A nanobody against an S4 domain protein

Our target is an RNA-binding S4 domain-containing protein from Alphaproteobacteria: MDRQRLDKWLWHARVVKTRTDAAALVAKGRVRINGARQTSPGHAVKAGEVLTITLDSRVRILKITGFAERRGDSAAARAIYVDLQPAPE

Our starting binder is this nanobody: QVQLVESGGGLVQPGGSLRLSCAASGFTISSYFMTWVRQAPGKGPEWIAVIWTDGEIARTDSTKGRFTISRDNAKNTLYLQMTSLKPEDTALYYCAKLPQTAEDVGYRGPGTQVTVSS

A model of the two together, with the target as the first chain:
């Protein structure tokens, strides 16, 4: 697997609790891929791309490193990205 | 050498206003996502607002529109306009350059203290 829908990936990565929340987040313009806003939840993402995600109280910056066949636990979610963390201390 | 230096903090009474500045050097602020973050004592960092390279902004809902991010590209300076300040806004406020691709390195300034108290 070398790509996956943006909304599915966000859900598998546990960025949001539900697939519907993932789609809504994308449609609201809260996700940028390598700096470019993406509003299509079905847009395919690839390994190496960097997502910037604005949530209610935080910004997540995640480099995609993999794709899961299903939504797993927290450890499985952390295995499909590297957290680049906004602004080290 | 990338450098961010915040200023404009201080002690202010509830209901007051402040404008924070973040002077950037070593890079062009309009070429990166720039953000303001605050951290109150004993709490984790809370993002406040971000301005994208195209000038569009996003801000946290928790401040209910009281804080507005902007920038002056000619001065290479980021701003945070704060109004209707409340004691719960007391925190260290810092600006940051966010990584956008795997090759980018993020950077934050040392911050400026804002204290809202009677």
């Amino acid at each position: 697997m070398d790509r996956q829908r943006l909304d599915k990936w966000l859900w598998h990565a546990r960025v949001v609790k539900t697939r519907t929340d993932a789609a809504a987040l994308v449609a609201k313009g809260r996700v940028r891929i390598n700096g470019a806003r993406q509003t299509s939840p079905g847009h395919a993402v690839k390994a190496g791309e960097v997502l910037t995600i604005t949530l209610d109280s935080r910004v997540r910056i995640l480099k995609i490193t993999g794709f899961a066949e299903r939504r797993g636990d927290s450890a499985a979610a952390r295995a499909i990205y590297v957290d680049l963390q906004p602004a080290p201390e | 050498q990338v450098q961010l230096v915040e200023s404009g903090g201080g002690l202010v009474q509830p209901g007051g206003s402040l404008r924070l500045s973040c002077a950037a050097s070593g890079f062009t602020i309009s070429s990166y996502f720039m953000t303001w973050v605050r951290q109150a004592p004993g709490k984790g960092p809370e993002w406040i607002a971000v301005i994208w390279t195209d000038g569009e902004i996003a801000r946290t809902d928790s401040t209910k529109g009281r804080f507005t991010i902007s920038r002056d590209n000619a001065k290479n300076t980021l701003y945070l306009q704060m109004t209707s300040l409340k004691p719960e806004d007391t925190a260290l406020y810092y600006c940051a350059k966010l990584p956008q691709t795997a090759e980018d390195v993020g950077y934050r300034g040392p911050g400026t203290q804002v204290t809202v108290s009677s």

The site spans target strands carrying Arg32, Val50, Thr52, Thr54, Val59 and Ile61. Around them, loops supply Arg30, Asn34, Gly35, Arg37, Leu55 to Ser57, and a stretch near the chain's end that includes Leu84, Gln85 and Pro88. Numbering runs sequentially along each chain and follows no antibody scheme. All the structures and binding outcomes here are computed predictions, and none has been measured.

The nanobody starts out using all three of its binding loops, the CDRs. Phe33 in CDR1 and Trp52 in CDR2 lie against the target's Arg32 and Thr52, acidic side chains in CDR2 pair with target arginines, and Leu98 and Pro99 in CDR3 cover target Ile61. From the framework, Trp47 rests on the target between Thr54 and Val59. Each variant is made from the running best and compared with it, and every swap is in the binder.

We begin in CDR3, with Pro99 to Gly and Gln100 to Tyr. The calculation disfavors the pair. In the starting design, Pro99 sits against target Ile61, while Gln100 only grazes the target's Asn34, Gly35 and Val50. Glycine removes the proline ring and loosens the backbone, which may be the cost, but this variant cannot be placed reliably on the target, so its new contacts are unknown.

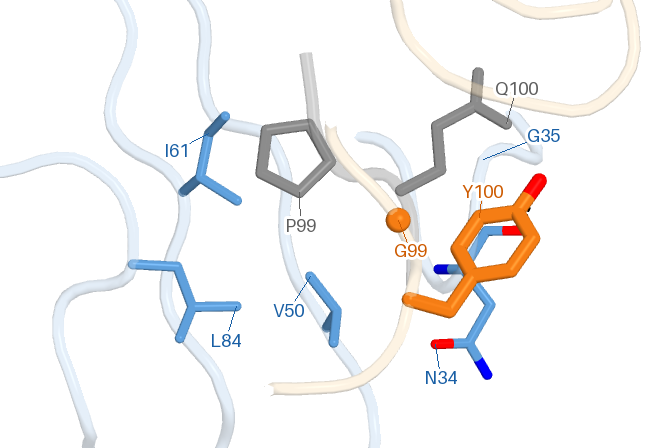
Pro99 to Gly and Gln100 to Tyr, with old side chains gray, new ones orange, and target residues, including Asn34, Val50 and Ile61, blue. Here and below, any dashes link polar atoms that lie close in one sampled model; only those that persist from model to model count as bonds in the text.

Next come Ala96 to Ser, Pro99 to Lys and Gln100 to Leu, all in CDR3. This variant is also disfavored. Ala96 has no lasting contact to lose, whereas lysine puts a flexible, charged chain where proline meets the target's nonpolar Ile61. That mismatch is only a guess, since the variant's placement is uncertain.

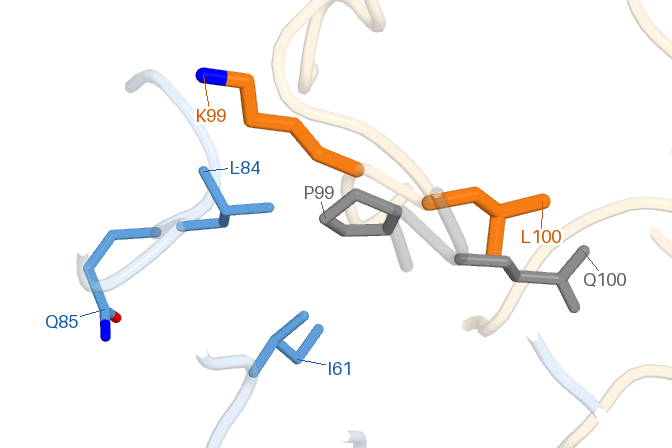
Pro99 to Lys and Gln100 to Leu, with target Ile61, Leu84 and Gln85.

Pairing Phe33 to Tyr with Gln100 to Tyr is disfavored by the calculation. The original Phe33 ring touches the target's Arg32, Gly35 and Thr52, and tyrosine adds a hydroxyl that needs room and a partner. Without a dependable structure, we cannot assign the loss to either swap.

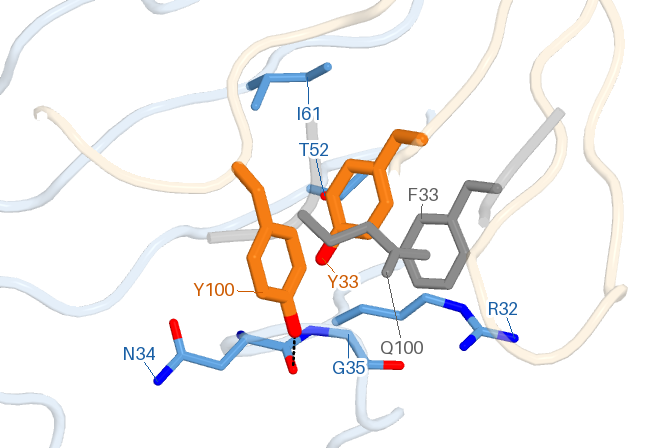
Phe33 to Tyr and Gln100 to Tyr, near target Arg32, Asn34, Gly35 and Thr52.

Now take Pro99 to Gly with Ala102 to Pro. Again the calculation favors the starting design. These swaps free the CDR3 backbone beside target Ile61 and restrict it where Ala102 meets target Lys63. The new contacts are unresolved, but a proline further along does not appear to make up for the one removed.

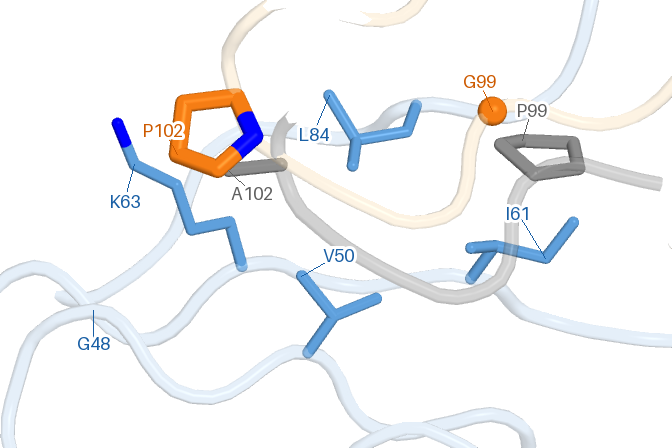
Pro99 to Gly and Ala102 to Pro, with target Val50, Ile61 and Lys63.

Another CDR3 variant combines Leu98 to Phe, Pro99 to Ala and Gly106 to Arg, and comes out disfavored. Both residues covering target Ile61 change shape, and a large positive side chain arrives at a position with no regular contact. A poorer fit around Ile61 is plausible, though the model settles on no clear arrangement.

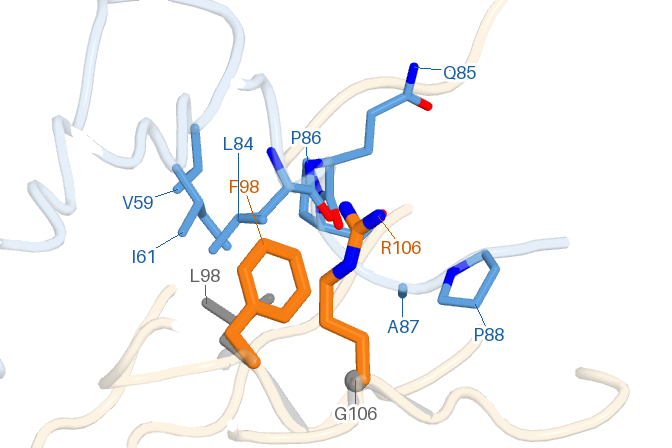
Leu98 to Phe and Gly106 to Arg, laid onto the earlier design's pose, with target Val59, Ile61 and Leu84 to Pro88.

With Ala96 to Val and Gly106 to Asn, the calculation disfavors the change. Neither original residue touches the target consistently, and the variant has no trustworthy placement, so the contacts do not explain this result.

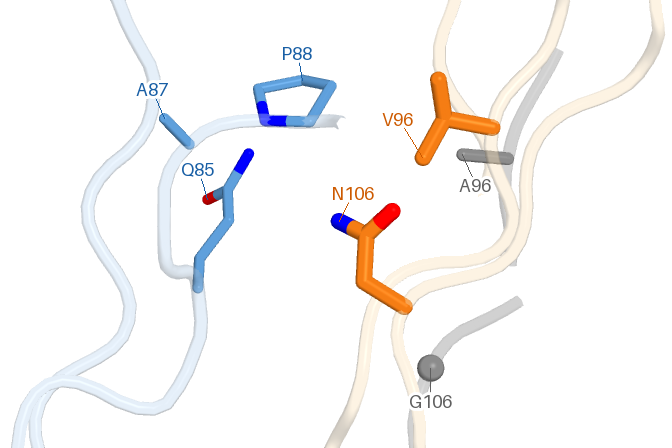
Ala96 to Val and Gly106 to Asn, with target Gln85, Ala87 and Pro88.

The next variant spans all three loops, with Phe33 to Tyr, Asp54 to Ser and Thr101 to Asn. It is strongly disfavored. Asp54 forms a salt bridge with target Arg32, which neutral serine cannot do, and Phe33 leans on that same arginine. Thr101 only brushes the target. Disturbing the surroundings of Arg32 may be costly, although we lack a firm structure to check.

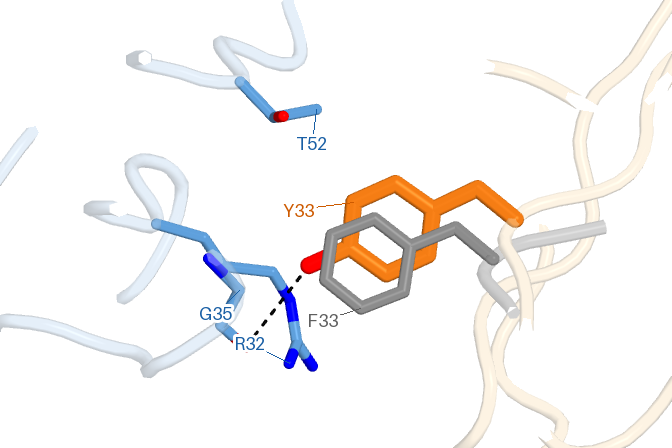
Phe33 to Tyr, with target Arg32, Gly35 and Thr52.

What about Phe33 to Tyr with Leu98 to Pro? The calculation disfavors it by a wide margin. Leu98 lies against target Ile61, and proline would both shorten that reach and constrain the backbone. The variant's position is uncertain, and the tyrosine may share the blame.

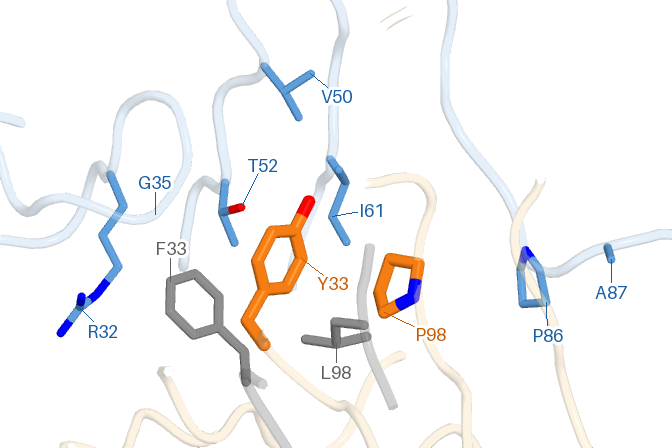
Phe33 to Tyr and Leu98 to Pro, near target Arg32, Thr52 and Ile61.

Phe33 to Arg, Leu98 to Trp and Ala102 to Gln together are heavily disfavored as well. No reliable complex emerges, but chemistry suggests possible problems. A positive charge replaces the ring beside target Arg32, and bulkier side chains must fit where the binder meets target Ile61 and Lys63.

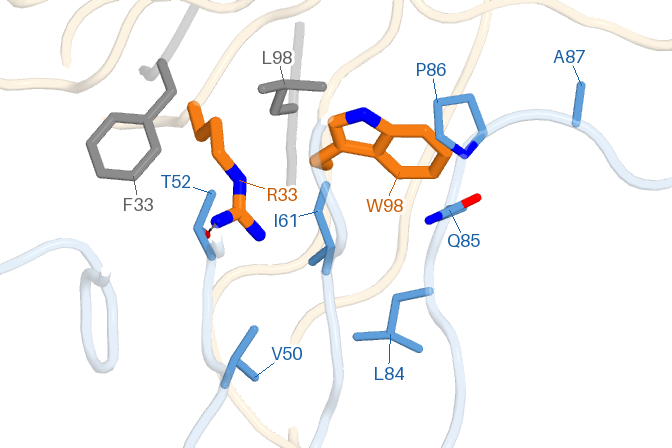
Phe33 to Arg and Leu98 to Trp, with target Val50, Thr52 and Ile61.

We turn to Glu56 to His in CDR2, with Gly106 to Ala. The calculation disfavors this combination. Glu56 makes salt bridges to the target's Arg32 and Arg37, and histidine, being mostly neutral, is a poor substitute. Lost charge pairing is a reasonable inference, though the new contacts cannot be read.

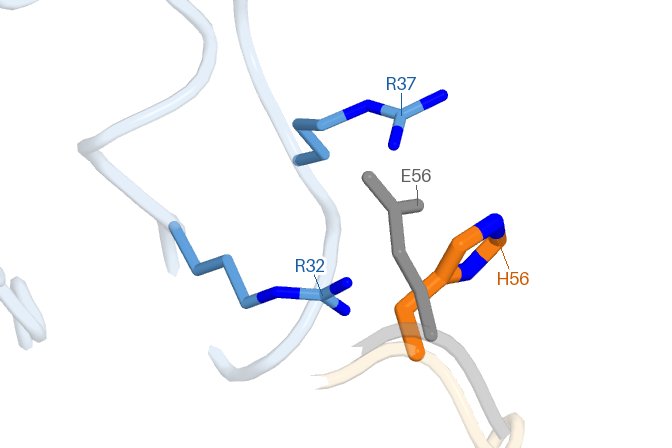
Glu56 to His, with target Arg32 and Arg37.

Putting Phe33 to Tyr together with Pro99 to Gly gives a strongly disfavored variant. It alters the residues facing the target's Arg32 patch and its Ile61 patch at once. The prediction is too uncertain to show what replaces those contacts.

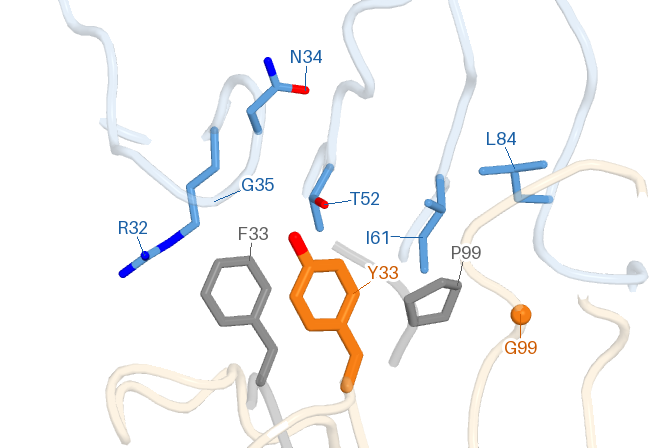
Phe33 to Tyr and Pro99 to Gly, near target Arg32, Thr52, Ile61 and Leu84.

Next we have Phe33 to Tyr, Trp52 to Tyr and Glu56 to Gly, which the calculation disfavors. All three original residues contact target Arg32, and glycine also gives up the charge that pairs with target Arg37. That loss may matter, but the variant finds no well-defined position. The starting design is still the running best.

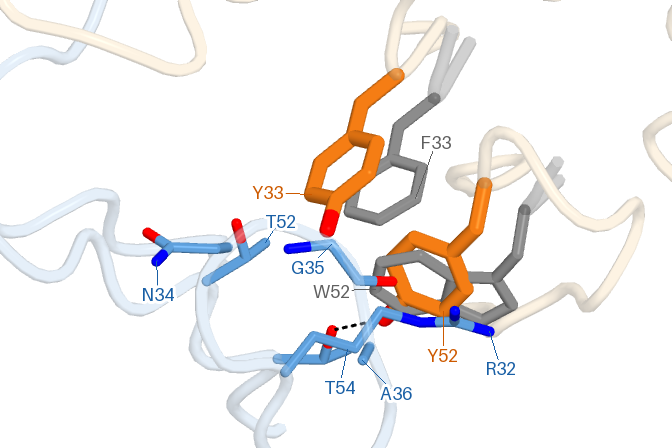
Phe33 to Tyr and Trp52 to Tyr, with target Arg32, Gly35, Thr52 and Thr54.

Now consider Trp52 to Phe and Ala58 to Asp in CDR2, with Gln100 to Tyr. This variant is favored by the calculation. The smaller Phe52 stays against target Arg32 while giving up tryptophan's contacts with target Thr52 and Thr54. Asp58 now touches that Thr54 and hydrogen bonds to it, where alanine had no stable contact, and a carboxylate is a natural partner for a threonine hydroxyl. Tyr100 lies against the target's Asn34 and Gly35, which glutamine only skimmed. That tyrosine also appears in disfavored variants, and no swap is isolated here. All three carry forward in the new running best.

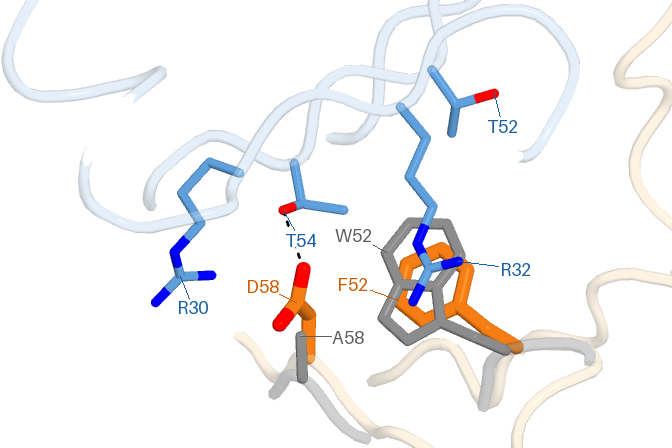
Trp52 to Phe and Ala58 to Asp, with target Arg30, Arg32, Thr52 and Thr54.

On that background come Asp58 to Lys and Ala102 to Pro, and the calculation favors them. Lys58 still touches target Thr54 but loses the hydrogen bond, and it lies against target Arg30 despite their like charges. Pro102 meets target Val50, where alanine met Lys63. Elsewhere, binder Asp54 gains a salt bridge to target Arg37, and binder Leu98 reaches target Pro86. The added packing and charge pairing may outweigh the repulsion. Both swaps join the running best.

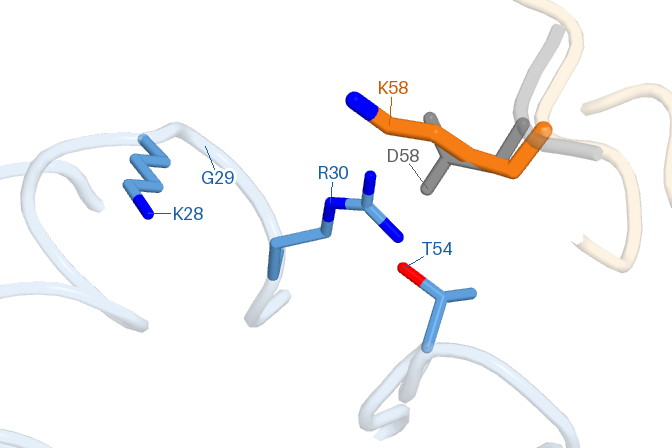
Asp58 to Lys, with target Lys28, Gly29, Arg30 and Thr54.

Then we try Lys58 to Asp with Pro99 to Gly. The result is strongly disfavored. Asp58 looks comfortable, with a hydrogen bond to target Thr54 and a salt bridge to target Arg37. Gly99 makes a backbone hydrogen bond to target Gln85, but proline's contacts with target Ile61 and Leu84 are gone. The binder shifts, losing the salt bridge from its Asp54 to Arg37, the packing of its Leu98 against Pro86, and a backbone hydrogen bond between its Asp61 and target Asp56. New polar contacts evidently need not add up to a better design.

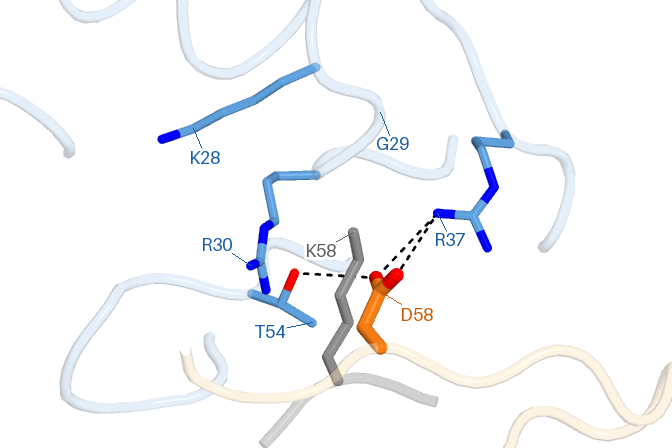
Lys58 to Asp, with target Arg30, Arg37 and Thr54.

Phe33 to Tyr and Pro99 to Gly return, now on the current running best, and the calculation again disfavors them sharply. Tyr33 keeps target Thr52 but lets go of Arg32 and Gly35. Gly99 hardly reaches target Ile61 and misses Leu84, and the backbone bond from binder Asp61 to target Asp56 disappears. Thinner packing on both patches could explain the drop.

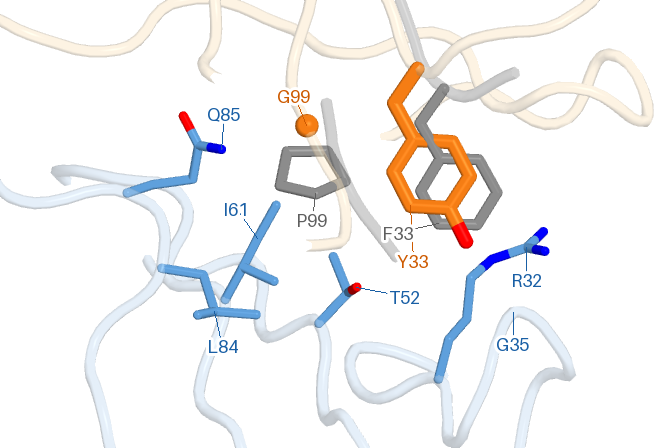
Phe33 to Tyr and Pro99 to Gly, with target Arg32, Gly35, Thr52, Ile61 and Leu84.

Another variant makes Val50 to His in CDR2 and Tyr100 to Glu. It is disfavored by a large margin. Histidine contacts target Val59, where valine only grazed target Thr54, and glutamate stays against target Gly35. As the binder moves, its Phe33 leaves target Arg32 and Gly35 for Val59, and its Trp47 loses Val59. The larger histidine may displace these rings, though removing the tyrosine could contribute too.

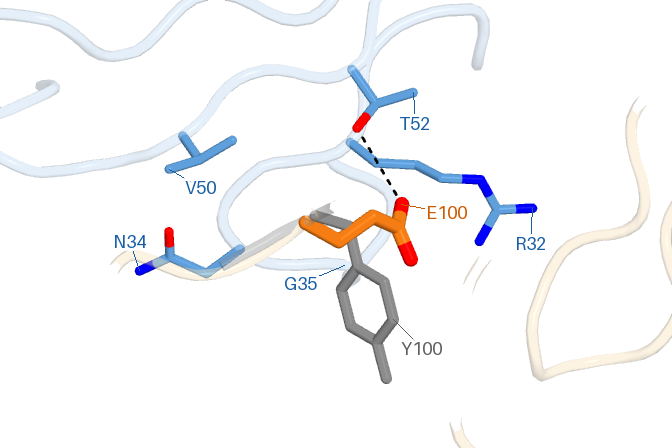
Tyr100 to Glu, near target Asn34, Gly35 and Val50.

With Phe33 to Ile, Phe52 to Asp and Tyr100 to Lys, the calculation strongly favors the running best over the variant. Ile33 makes only glancing contact with the target. Asp52 replaces ring packing on target Arg32 with a salt bridge, and Lys100 bonds backbone to backbone with target Gly35. But the binder shifts, its Asp54 loses Arg32, and its Glu56 trades target Arg32 and Arg37 for Arg30. Even with a new hydrogen bond from binder Thr53 to Arg32, the gains seem not to repay the lost rings and established charge pairs.

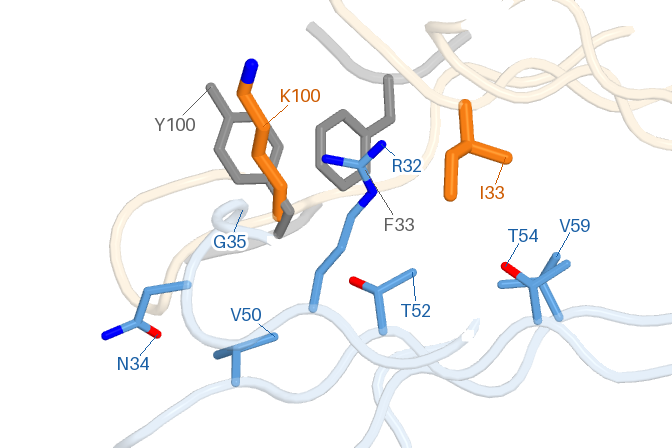
Phe33 to Ile and Tyr100 to Lys, with target Arg32, Gly35, Thr52 and Val59.

Now take Phe33 to Tyr with Lys58 to Asp. The calculation favors this pair, and it becomes the running best. Asp58 removes the positive charge beside target Arg30, forms a salt bridge with target Arg37 and hydrogen bonds to target Thr54. Of phenylalanine's contacts, Tyr33 keeps only target Thr52. The binder resettles, with its Trp47 gaining packing on target Thr54, Leu55 and Asp56 while losing it on Ser57. Binder Asp54 gives up Arg37, and binder Asp61 loses its backbone bond to target Asp56. On this same background, each of these swaps is strongly disfavored when paired with Pro99 to Gly, which points to the glycine as the likely liability there.

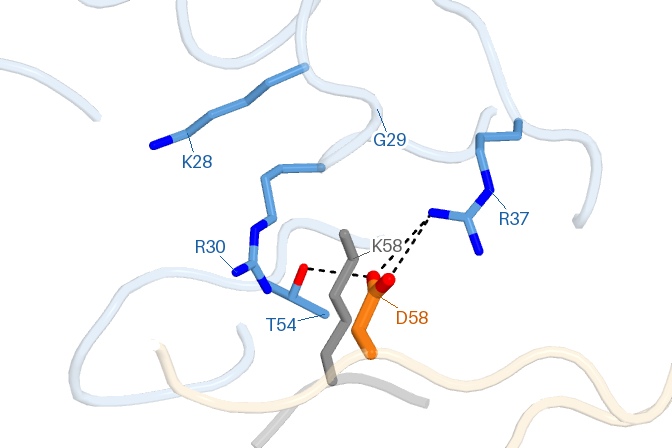
Lys58 to Asp, with target Lys28, Arg30, Arg37 and Thr54.

That variant is the best overall, and the calculation favors it strongly over the start. It carries Phe33 to Tyr, Trp52 to Phe, Ala58 to Asp, Gln100 to Tyr and Ala102 to Pro, and its interface is predicted with confidence.

Here is its sequence: QVQLVESGGGLVQPGGSLRLSCAASGFTISSYYMTWVRQAPGKGPEWIAVIFTDGEIDRTDSTKGRFTISRDNAKNTLYLQMTSLKPEDTALYYCAKLPYTPEDVGYRGPGTQVTVSS

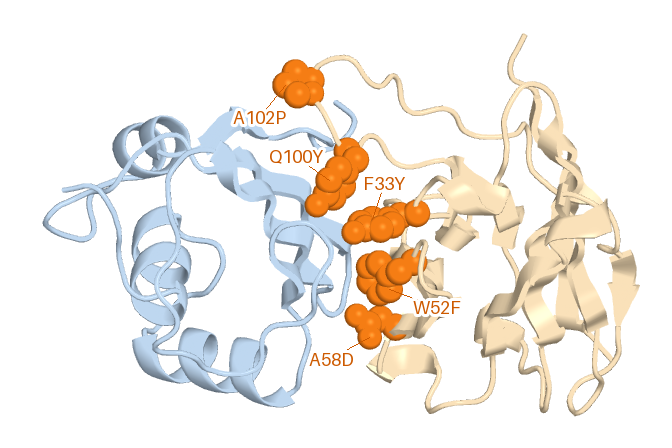
The whole final complex, with the target pale blue, the binder pale orange, and side chains that differ from the start as orange spheres.

So what does this target want from a binder? At its Arg32 and Arg37, the predictions favor an acidic CDR2. Binder Asp54 pairs with Arg32, Glu56 with both arginines, and Asp58 with Arg37 while also bonding to target Thr54. Position 58 has some latitude, since lysine appears there in a favored variant too. Alongside these charges, the favored designs keep aromatic rings, with binder Phe52 on target Arg32, phenylalanine or tyrosine at binder position 33 on target Thr52, and the framework's Trp47, which is never varied, along target Thr54 to Val59.

In CDR3, the predictions favor compact nonpolar side chains and another aromatic ring. In the best design, binder Leu98 covers target Ile61, Pro99 and Pro102 rest on target Gln85 and Leu84 respectively, and Tyr100 lies against target Asn34 and Val50 while hydrogen bonding to the backbone of Gly35.

The changes to avoid in the binder are replacing Leu98 or Pro99, removing the acids at 54 or 56, and stripping the rings from 33, 52 or 100. Every variant that does one of these is disfavored, though always in company with other swaps. Above all, the predictions favor side chains that fit together, so judge each new contact by what the rest of the interface gives up to make it.